Biochemist: What is the starting design, and how does it sit?

Structural biologist: It is a nanobody against a MerR HTH family regulatory protein from Desulfosporosinus, possibly just one domain of it. The structures are predictions, and every statement about binding is inferred from them, with nothing measured.

Biochemist: The target sequence is: MREFDSQVMYTAGDVALLINRSRQTILAWDALSDFWEQEHGVRFTPKPVRDNGQRLYSKTQVREIKKFVDSKKSGIMAKAKREMEEKKKGKMSKENKQNWALDRK

The starting nanobody, numbered sequentially along the chain, is: EVQLLESGGGLVQPGGSLRLSCAASGRISSGTDFAWFRQAPGKERELVSEIEGSGSTYYADSVKGRFTISRDNSKNTLYLQMNSLKPEDTAVYYCNAFDIVGLTLFDYWGQGTLVTVSS

Predicted structure:
């Protein structure tokens, strides 16, 4: 099958096992990378293709993830998480102000 | 265990050429992908070029047309021919061998060879 049909692809679960992390960690990195790409035009981890609700990574993308794991995570991941949470709080604050204004009149 | 030994780095003027070599020792599967990465001062390590076990190659946009990756399977040696060198190519260059067999990841790195492009 692998030899003549298609490239071998790896699920988030496969990647997690290969790099000794949890599946939830792989998913969290993808979500954070989506956010960072929208805000700054770059990703931490490569963008998987989607098939039947699963993230699929190529062998080359697994290499990129392994390099990311092996790199020193200075503080950029923590900054990205803070920016993502602050934007979520800002949207909630604006929504609450609008609801309060509507309720008054 | 696989060991990777880079050589061929040095000081060269802009427009010059260098050929990097990476000698691999130990057991290497036929599906192993080889790559050159580089790291400039203050920057993250970046992929420069890759040659997959299949023979497929990749080049970063910044080096396309100037660099050529190749390998000699009989010598287990990876090469990077670097032509028309620019100061922006100054970096430590690393050889990488990567494979996945079943659910086991094999990832080996050399110690690096310094390339300095300066007048």
């Amino acid at each position: 099958m692998r030899e003549f049909d298609s490239q071998v692809m790896y699920t988030a679960g496969d990647v997690a096992l290969l790099i000794n992390r949890s599946r939830q960690t792989i998913l969290a990195w993808d979500a954070l990378s989506d956010f960072w790409e929208q805000e700054h035009g770059v990703r931490f981890t490569p963008k998987p293709v989607r098939d039947n609700g699963q993230r699929l990574y190529s062998k080359t993308q697994v290499r990129e993830i392994k390099k990311f794991v092996d790199s020193k995570k200075s503080g950029i991941m923590a900054k990205a998480k803070r920016e993502m949470e602050e934007k979520k709080k800002g949207k909630m604050s604006k929504e609450n102000k609008q609801n309060w204004a509507l309720d008054r009149k | 265990e696989v060991q990777l030994l880079e050589s061929g780095g040095g000081l060269v003027q802009p427009g010059g050429s260098l050929r990097l070599s990476c000698a691999a020792s130990g057991r290497i599967s036929s599906g192993t992908d080889f790559a050159w990465f580089r790291q400039a001062p203050g920057k993250e390590r970046e992929l420069v070029s890759e040659i997959e076990g299949s023979g497929s190659t990749y080049y970063a946009d910044s080096v396309k047309g100037r660099f050529t990756i190749s390998r000699d399977n009989s010598k287990n040696t990876l090469y990077l021919q670097m032509n028309s060198l620019k100061p922006e190519d100054t970096a430590v260059y690393y050889c990488n061998a990567f494979d996945i067999v079943g659910l086991t990841l094999f990832d080996y790195w050399g110690q690096g060879t310094l390339v300095t492009v300066s007048s």

Structural biologist: It lies along a basic target helix. The binder's D33 and D99 form salt bridges with target K59, E50 with R63, and D107 with K66, while framework residues F37 and R45 meet target K67. In CDR3, F98 rests on that helix, and I100 and L105 reach across to target L18.

Biochemist: What does D99->E/L105->F do in CDR3?

Structural biologist: It is predicted to weaken binding. E99 keeps the bridge to target K59, and F105 adds target I19 and V62 to the leucine's contacts with L18 and K66. However, the binder's F98 leaves V62 and its E50 loses target R63, so the larger ring may crowd its neighbors.

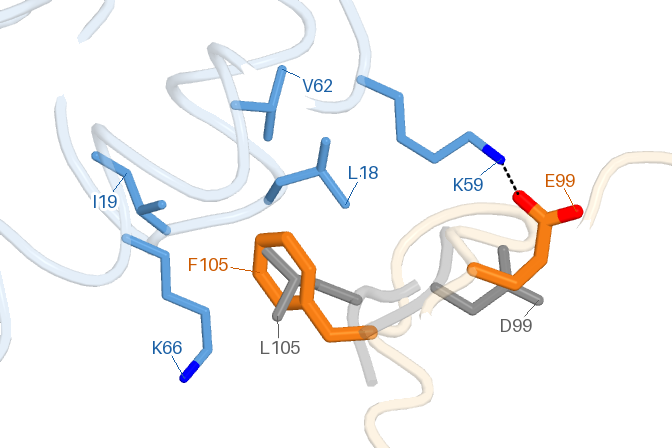
D99->E/L105->F near target L18, I19, K59, V62 and K66, with old side chains gray, new ones orange and target residues blue. In every panel, a dashed line is a polar contact in that particular model; the text goes by what most predictions agree on, which may be fewer bonds.

Biochemist: And F34->L/N96->I?

Structural biologist: Predicted affinity falls sharply. Position 34, in CDR1, makes no lasting target contact with either side chain. In CDR3, isoleucine cannot supply N96's hydrogen bond to target R63. That loss could matter, as could altered packing within the nanobody.

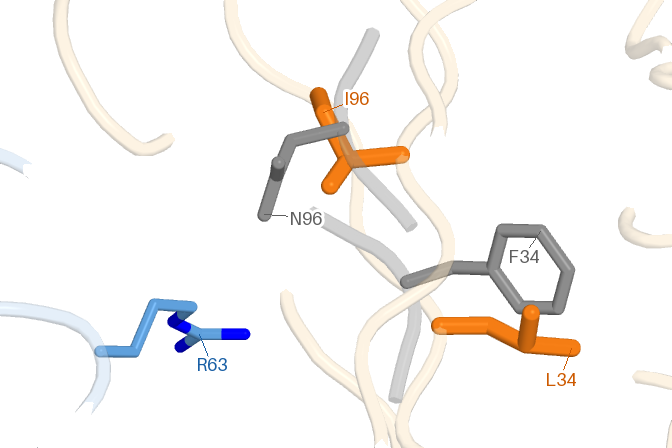
F34->L/N96->I with target R63.

Biochemist: How does the candidate D33->R/F98->Y fare?

Structural biologist: Predicted binding is much weaker, and no reliable pose emerges. Arginine puts a positive charge where D33 pairs with target K59, and tyrosine adds a hydroxyl to a ring lying against target K59, V62 and R63. Charge repulsion is plausible, but neither replacement is isolated.

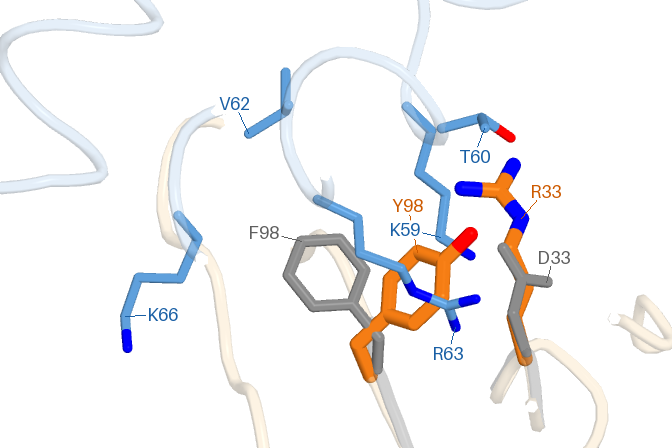
D33->R/F98->Y, overlaid on the earlier pose, with target K59, T60, V62, R63 and K66.

Biochemist: What about E52->L/T104->I?

Structural biologist: This pair is predicted to strengthen binding and becomes the running best. Old and new side chains alike only graze the target, position 52 in CDR2 at T60 and position 104 in CDR3 at L18. The binder's L103 now rests on target D14 and L18, so the benefit may be indirect.

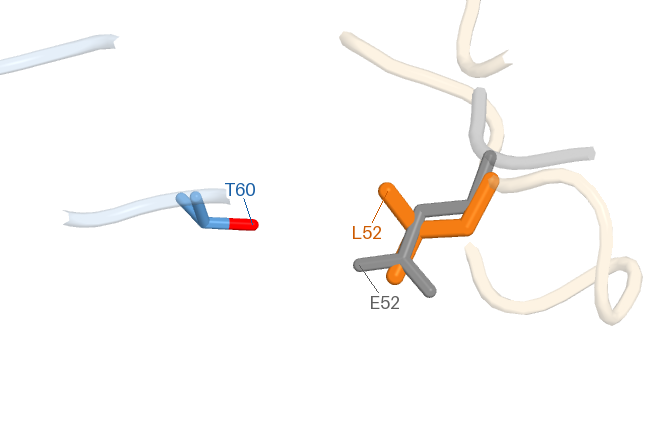
E52->L beside target T60.

Biochemist: On that background, what comes of D99->I/L105->M?

Structural biologist: Predicted affinity drops steeply. M105 covers target L18 and K66 as leucine does, but I99 has no charge to pair with target K59. The framework contacts with target K67 also disappear. The missing salt bridge is a reasonable suspect, though methionine may contribute.

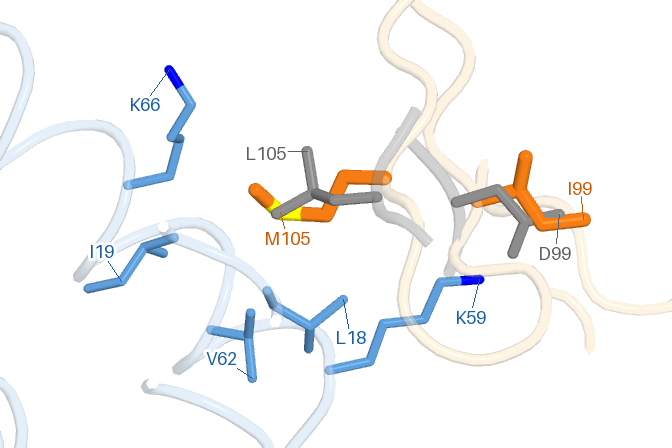
D99->I/L105->M with target L18, I19, K59, V62 and K66.

Biochemist: And methionines in CDR3, I100->M/L103->M?

Structural biologist: Predicted binding is weaker. M100 keeps isoleucine's partners, target Y10, L18, K59 and V62, while M103 extends from target D14 and L18 to Y10 and L17. But the pose shifts, and the binder's G31 and D33 lose their bonds to K59. Wider coverage seems not to repay that.

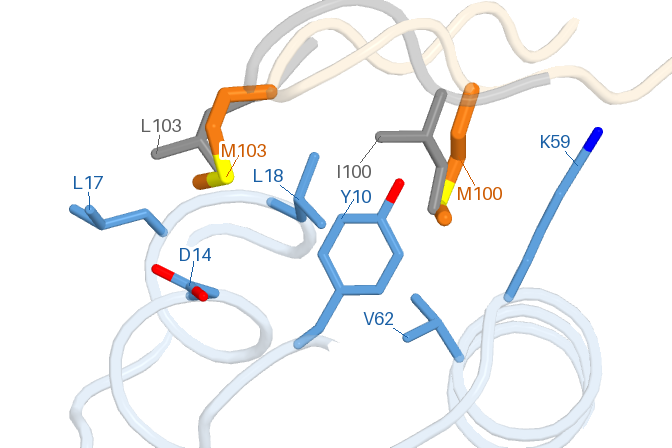
I100->M/L103->M with target Y10, D14, L17, L18, K59 and V62.

Biochemist: What does I100->Y do alone?

Structural biologist: It is predicted to weaken binding greatly, leaving no dependable placement. Isoleucine occupies a mostly hydrophobic patch between target Y10, L18, V62 and the stem of K59. A rigid ring with a polar tip is probably too bulky there.

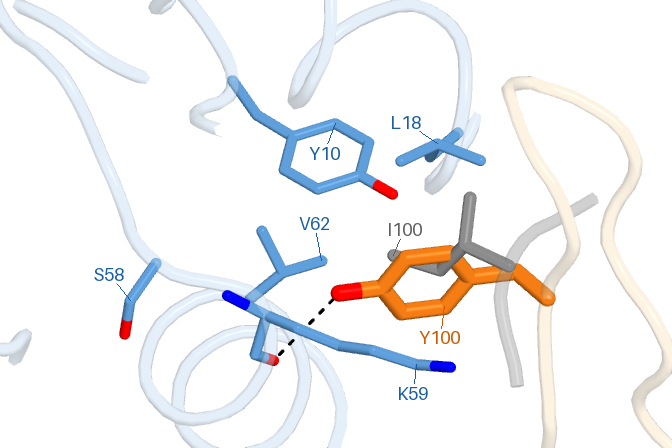
I100->Y with target Y10, L18, S58, K59 and V62.

Biochemist: And the smaller I100->V?

Structural biologist: Predicted affinity falls. Valine still touches target Y10, L18 and K59, but no longer V62. It is branched like isoleucine and one carbon shorter, which suggests it underfills the patch.

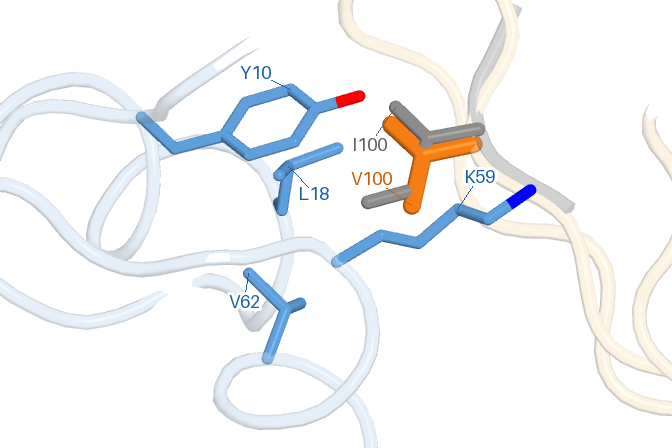
I100->V with target Y10, L18, K59 and V62.

Biochemist: How about E50->D/F98->V?

Structural biologist: Predicted binding is far weaker. Where phenylalanine covers target K59, V62 and R63, valine merely brushes R63. The pose moves, D50 in CDR2 pairs with target K67 instead of R63, and CDR1 loses its bonds to K59. The ring may hold the binder in register, though this pair alone cannot show it.

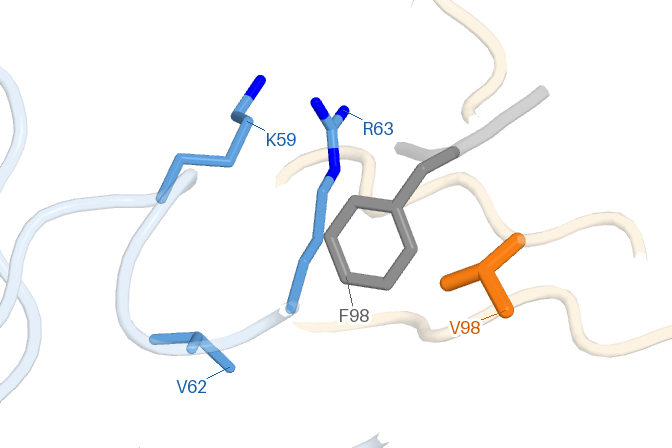
F98->V with target K59, V62 and R63.

Biochemist: What happens with I100->K?

Structural biologist: Predicted affinity falls a long way, and the model cannot place the binder with confidence. Lysine would bring a charge into the hydrophobic patch, next to the target's own K59. Both burial and repulsion are likely costs.

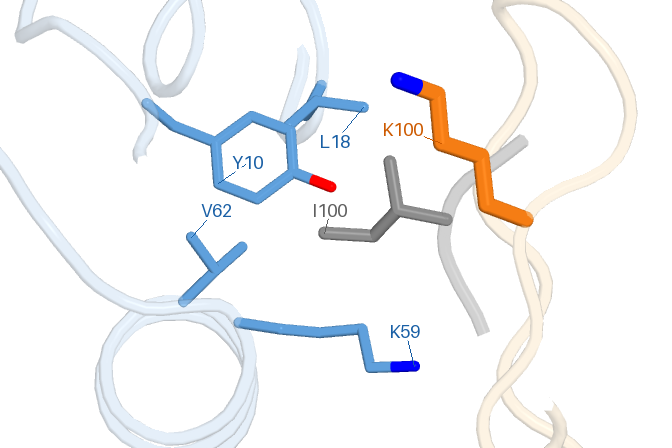
I100->K, overlaid on the earlier pose, with target Y10, L18, K59 and V62.

Biochemist: And D33->S, in CDR1?

Structural biologist: That is predicted to weaken binding. The salt bridge to target K59 goes, and the neutral serine only skims K59 and R63. As this is a lone replacement, it argues that the acid at 33 is useful.

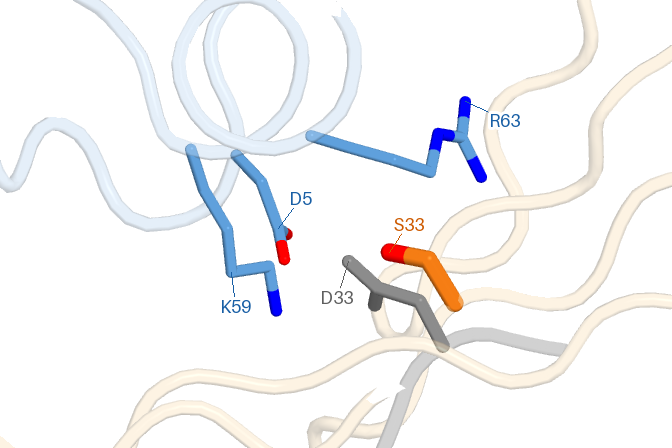
D33->S with target D5, K59 and R63.

Biochemist: What about the aromatic pair N96->Y/D107->W in CDR3?

Structural biologist: Predicted binding is weaker. Y96 lies against target R63, which N96 hardly reaches in the running best. W107 trades a salt bridge with target K66 for packing against it. Meanwhile the binder's F37 and R45 lose target K67, perhaps because the added bulk holds the framework away.

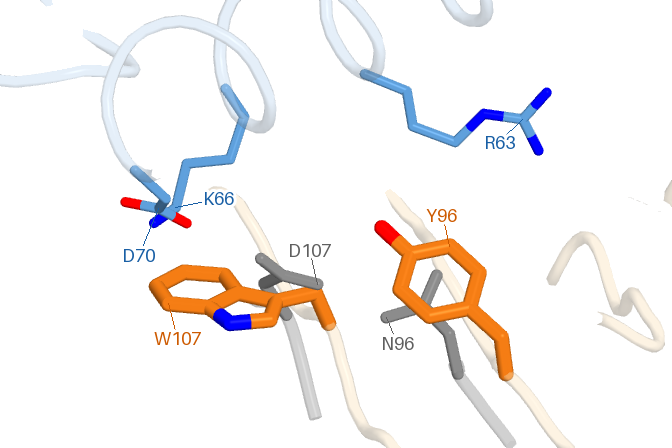
N96->Y/D107->W with target R63, K66 and D70.

Biochemist: Does G31->T matter?

Structural biologist: Predicted affinity is essentially unchanged, so the running best stays. This CDR1 position hydrogen-bonds to target K59 through its backbone, which threonine does just as glycine does.

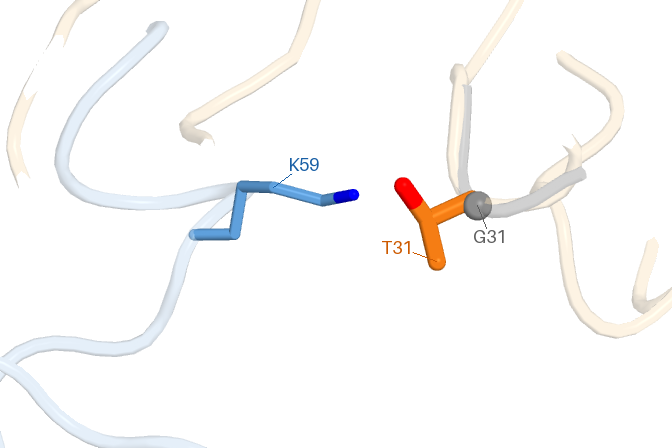
G31->T beside target K59.

Biochemist: And F98->H?

Structural biologist: Predicted affinity falls. Histidine stays against target K59 and R63 and adds a hydrogen bond to the K59 backbone, but loses V62. The binder's D107 also loses its bridge to target K66. A smaller, more polar ring seems a poorer cover for this helix.

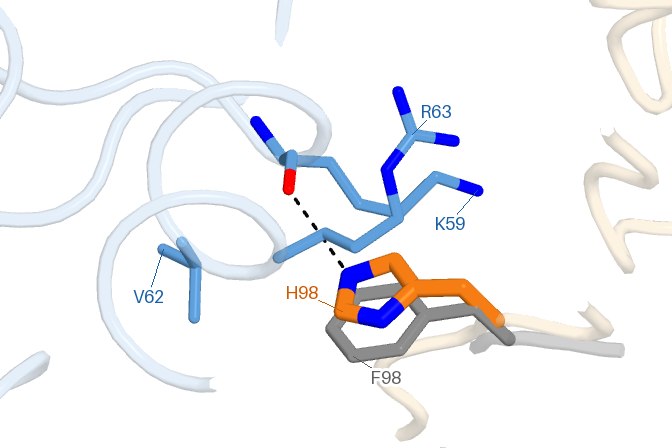
F98->H with target K59, V62 and R63.

Biochemist: What of F98->R/D99->F?

Structural biologist: It is predicted to weaken binding severely, with no trustworthy pose. The candidate swaps the ring between target K59 and R63 for a positive charge and removes an acid that pairs with K59. Both changes look ill-suited to a basic surface.

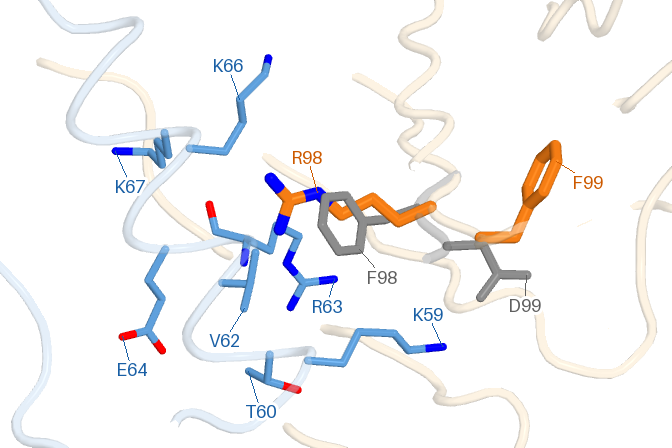
F98->R/D99->F, overlaid on the earlier pose, with target K59, T60, V62, R63, E64, K66 and K67.

Biochemist: What does E50->D do by itself?

Structural biologist: Predicted affinity rises, making this the running best. The shorter acid keeps the bridge to target R63, and the binder's R45 now packs against target K67, possibly reflecting a closer fit. This points to F98->V as the trouble in their earlier pairing.

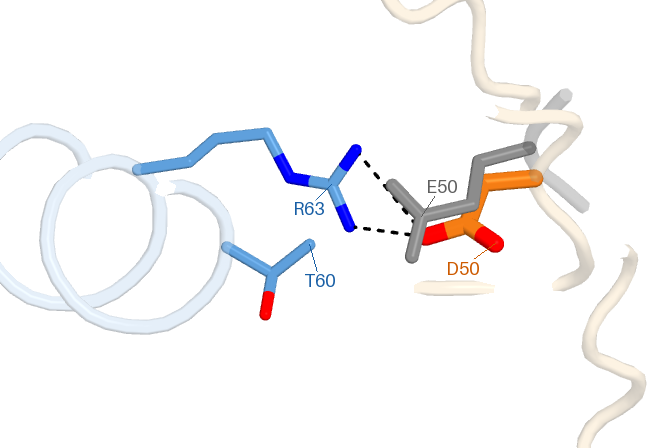
E50->D with target T60 and R63.

Biochemist: From there, how does D50->E/F98->W do?

Structural biologist: Predicted binding is weaker. E50 still pairs with target R63, but tryptophan rests only on R63, giving up K59 and V62. The binder's R45 and D107 lose their links to target K67 and K66. Since the candidate also undoes a favorable replacement, tryptophan's share is uncertain.

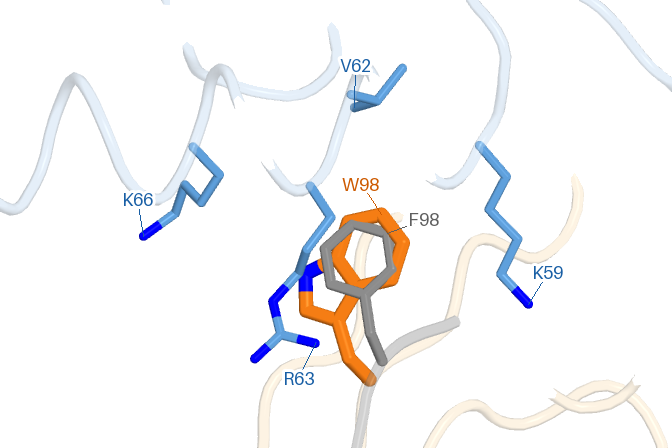
F98->W with target K59, V62, R63 and K66.

Biochemist: And D99->E/L103->V?

Structural biologist: Predicted binding holds about level, and neither replacement is kept. E99 preserves the bridge to target K59. Valine gives up leucine's packing on target D14 and L18, only just reaching L18, so those contacts appear dispensable unless glutamate compensates.

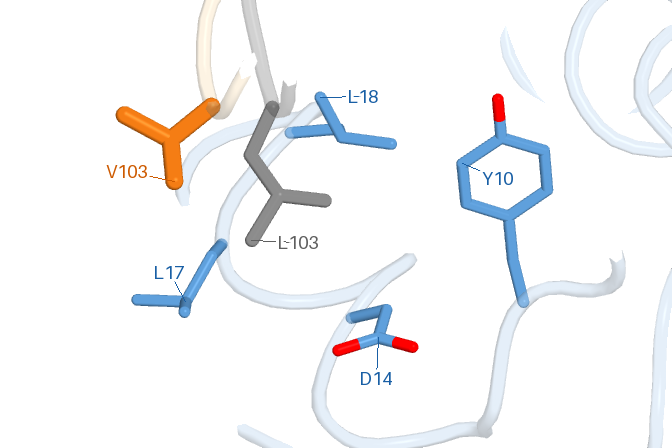
L103->V with target Y10, D14, L17 and L18.

Biochemist: What about D99->E/D107->M?

Structural biologist: Predicted binding is stronger, and this becomes the running best. E99 again bridges to target K59. D107 pairs with target K66 but sits near the like charge of target D70, whereas methionine packs against K66 without that repulsion. The binder's L52 gains target R2 and Q7, while L103 loses its packing. Charge relief is a plausible reason, though neither replacement appears alone.

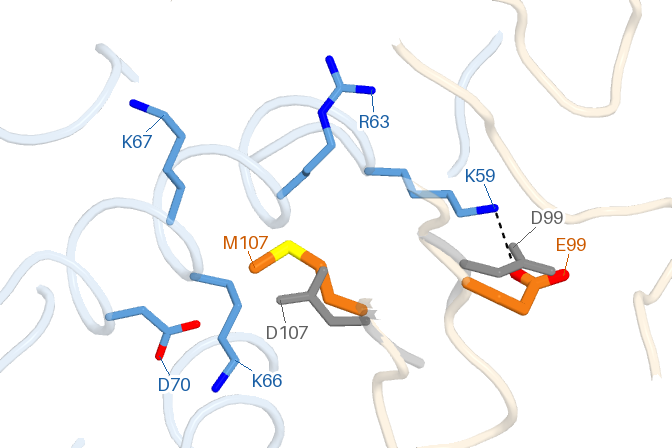
D99->E/D107->M with target K59, R63, K66, K67 and D70.

Biochemist: Which design is best overall?

Structural biologist: The one carrying E50->D/E52->L/D99->E/T104->I/D107->M. Its predicted binding is far stronger than the starting design's, and its interface is modelled with confidence.

Its sequence is: EVQLLESGGGLVQPGGSLRLSCAASGRISSGTDFAWFRQAPGKERELVSDILGSGSTYYADSVKGRFTISRDNSKNTLYLQMNSLKPEDTAVYYCNAFEIVGLILFMYWGQGTLVTVSS

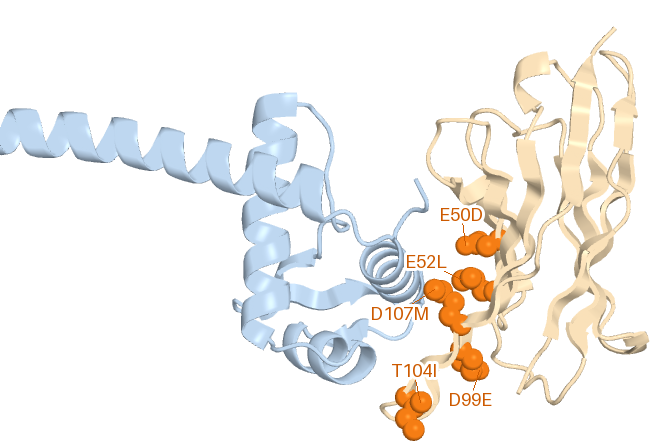
The whole final complex, target pale blue and binder pale orange, with side chains that differ from the start as orange spheres.

Biochemist: So what does this target want from a binder?

Structural biologist: The predictions favor acids facing its basic helix: aspartate at binder position 33 and either acid at 99 for target K59, and aspartate at 50 for R63. Between them they favor a well-fitted hydrophobic center, with F98 over target K59, V62 and R63, I100 against Y10, L18 and V62, and L105 on L18 and K66. Near target D70, the best design has an uncharged methionine at 107.

Around the edge, the binder's F37, R45 and W109 meet target K67, and its E44 pairs with K73. Its D50, L52, S56 and Y58 engage the target's N-terminal loop around R2. Binder position 31 acts through its backbone and tolerates threonine.

The predictions disfavor adding positive charge near target K59, removing the acids that pair with it, and making 98 or 100 smaller, bulkier or more polar. Extra contacts appear to be of little value when they come with a loss of the hold on target K59, R63 or K67.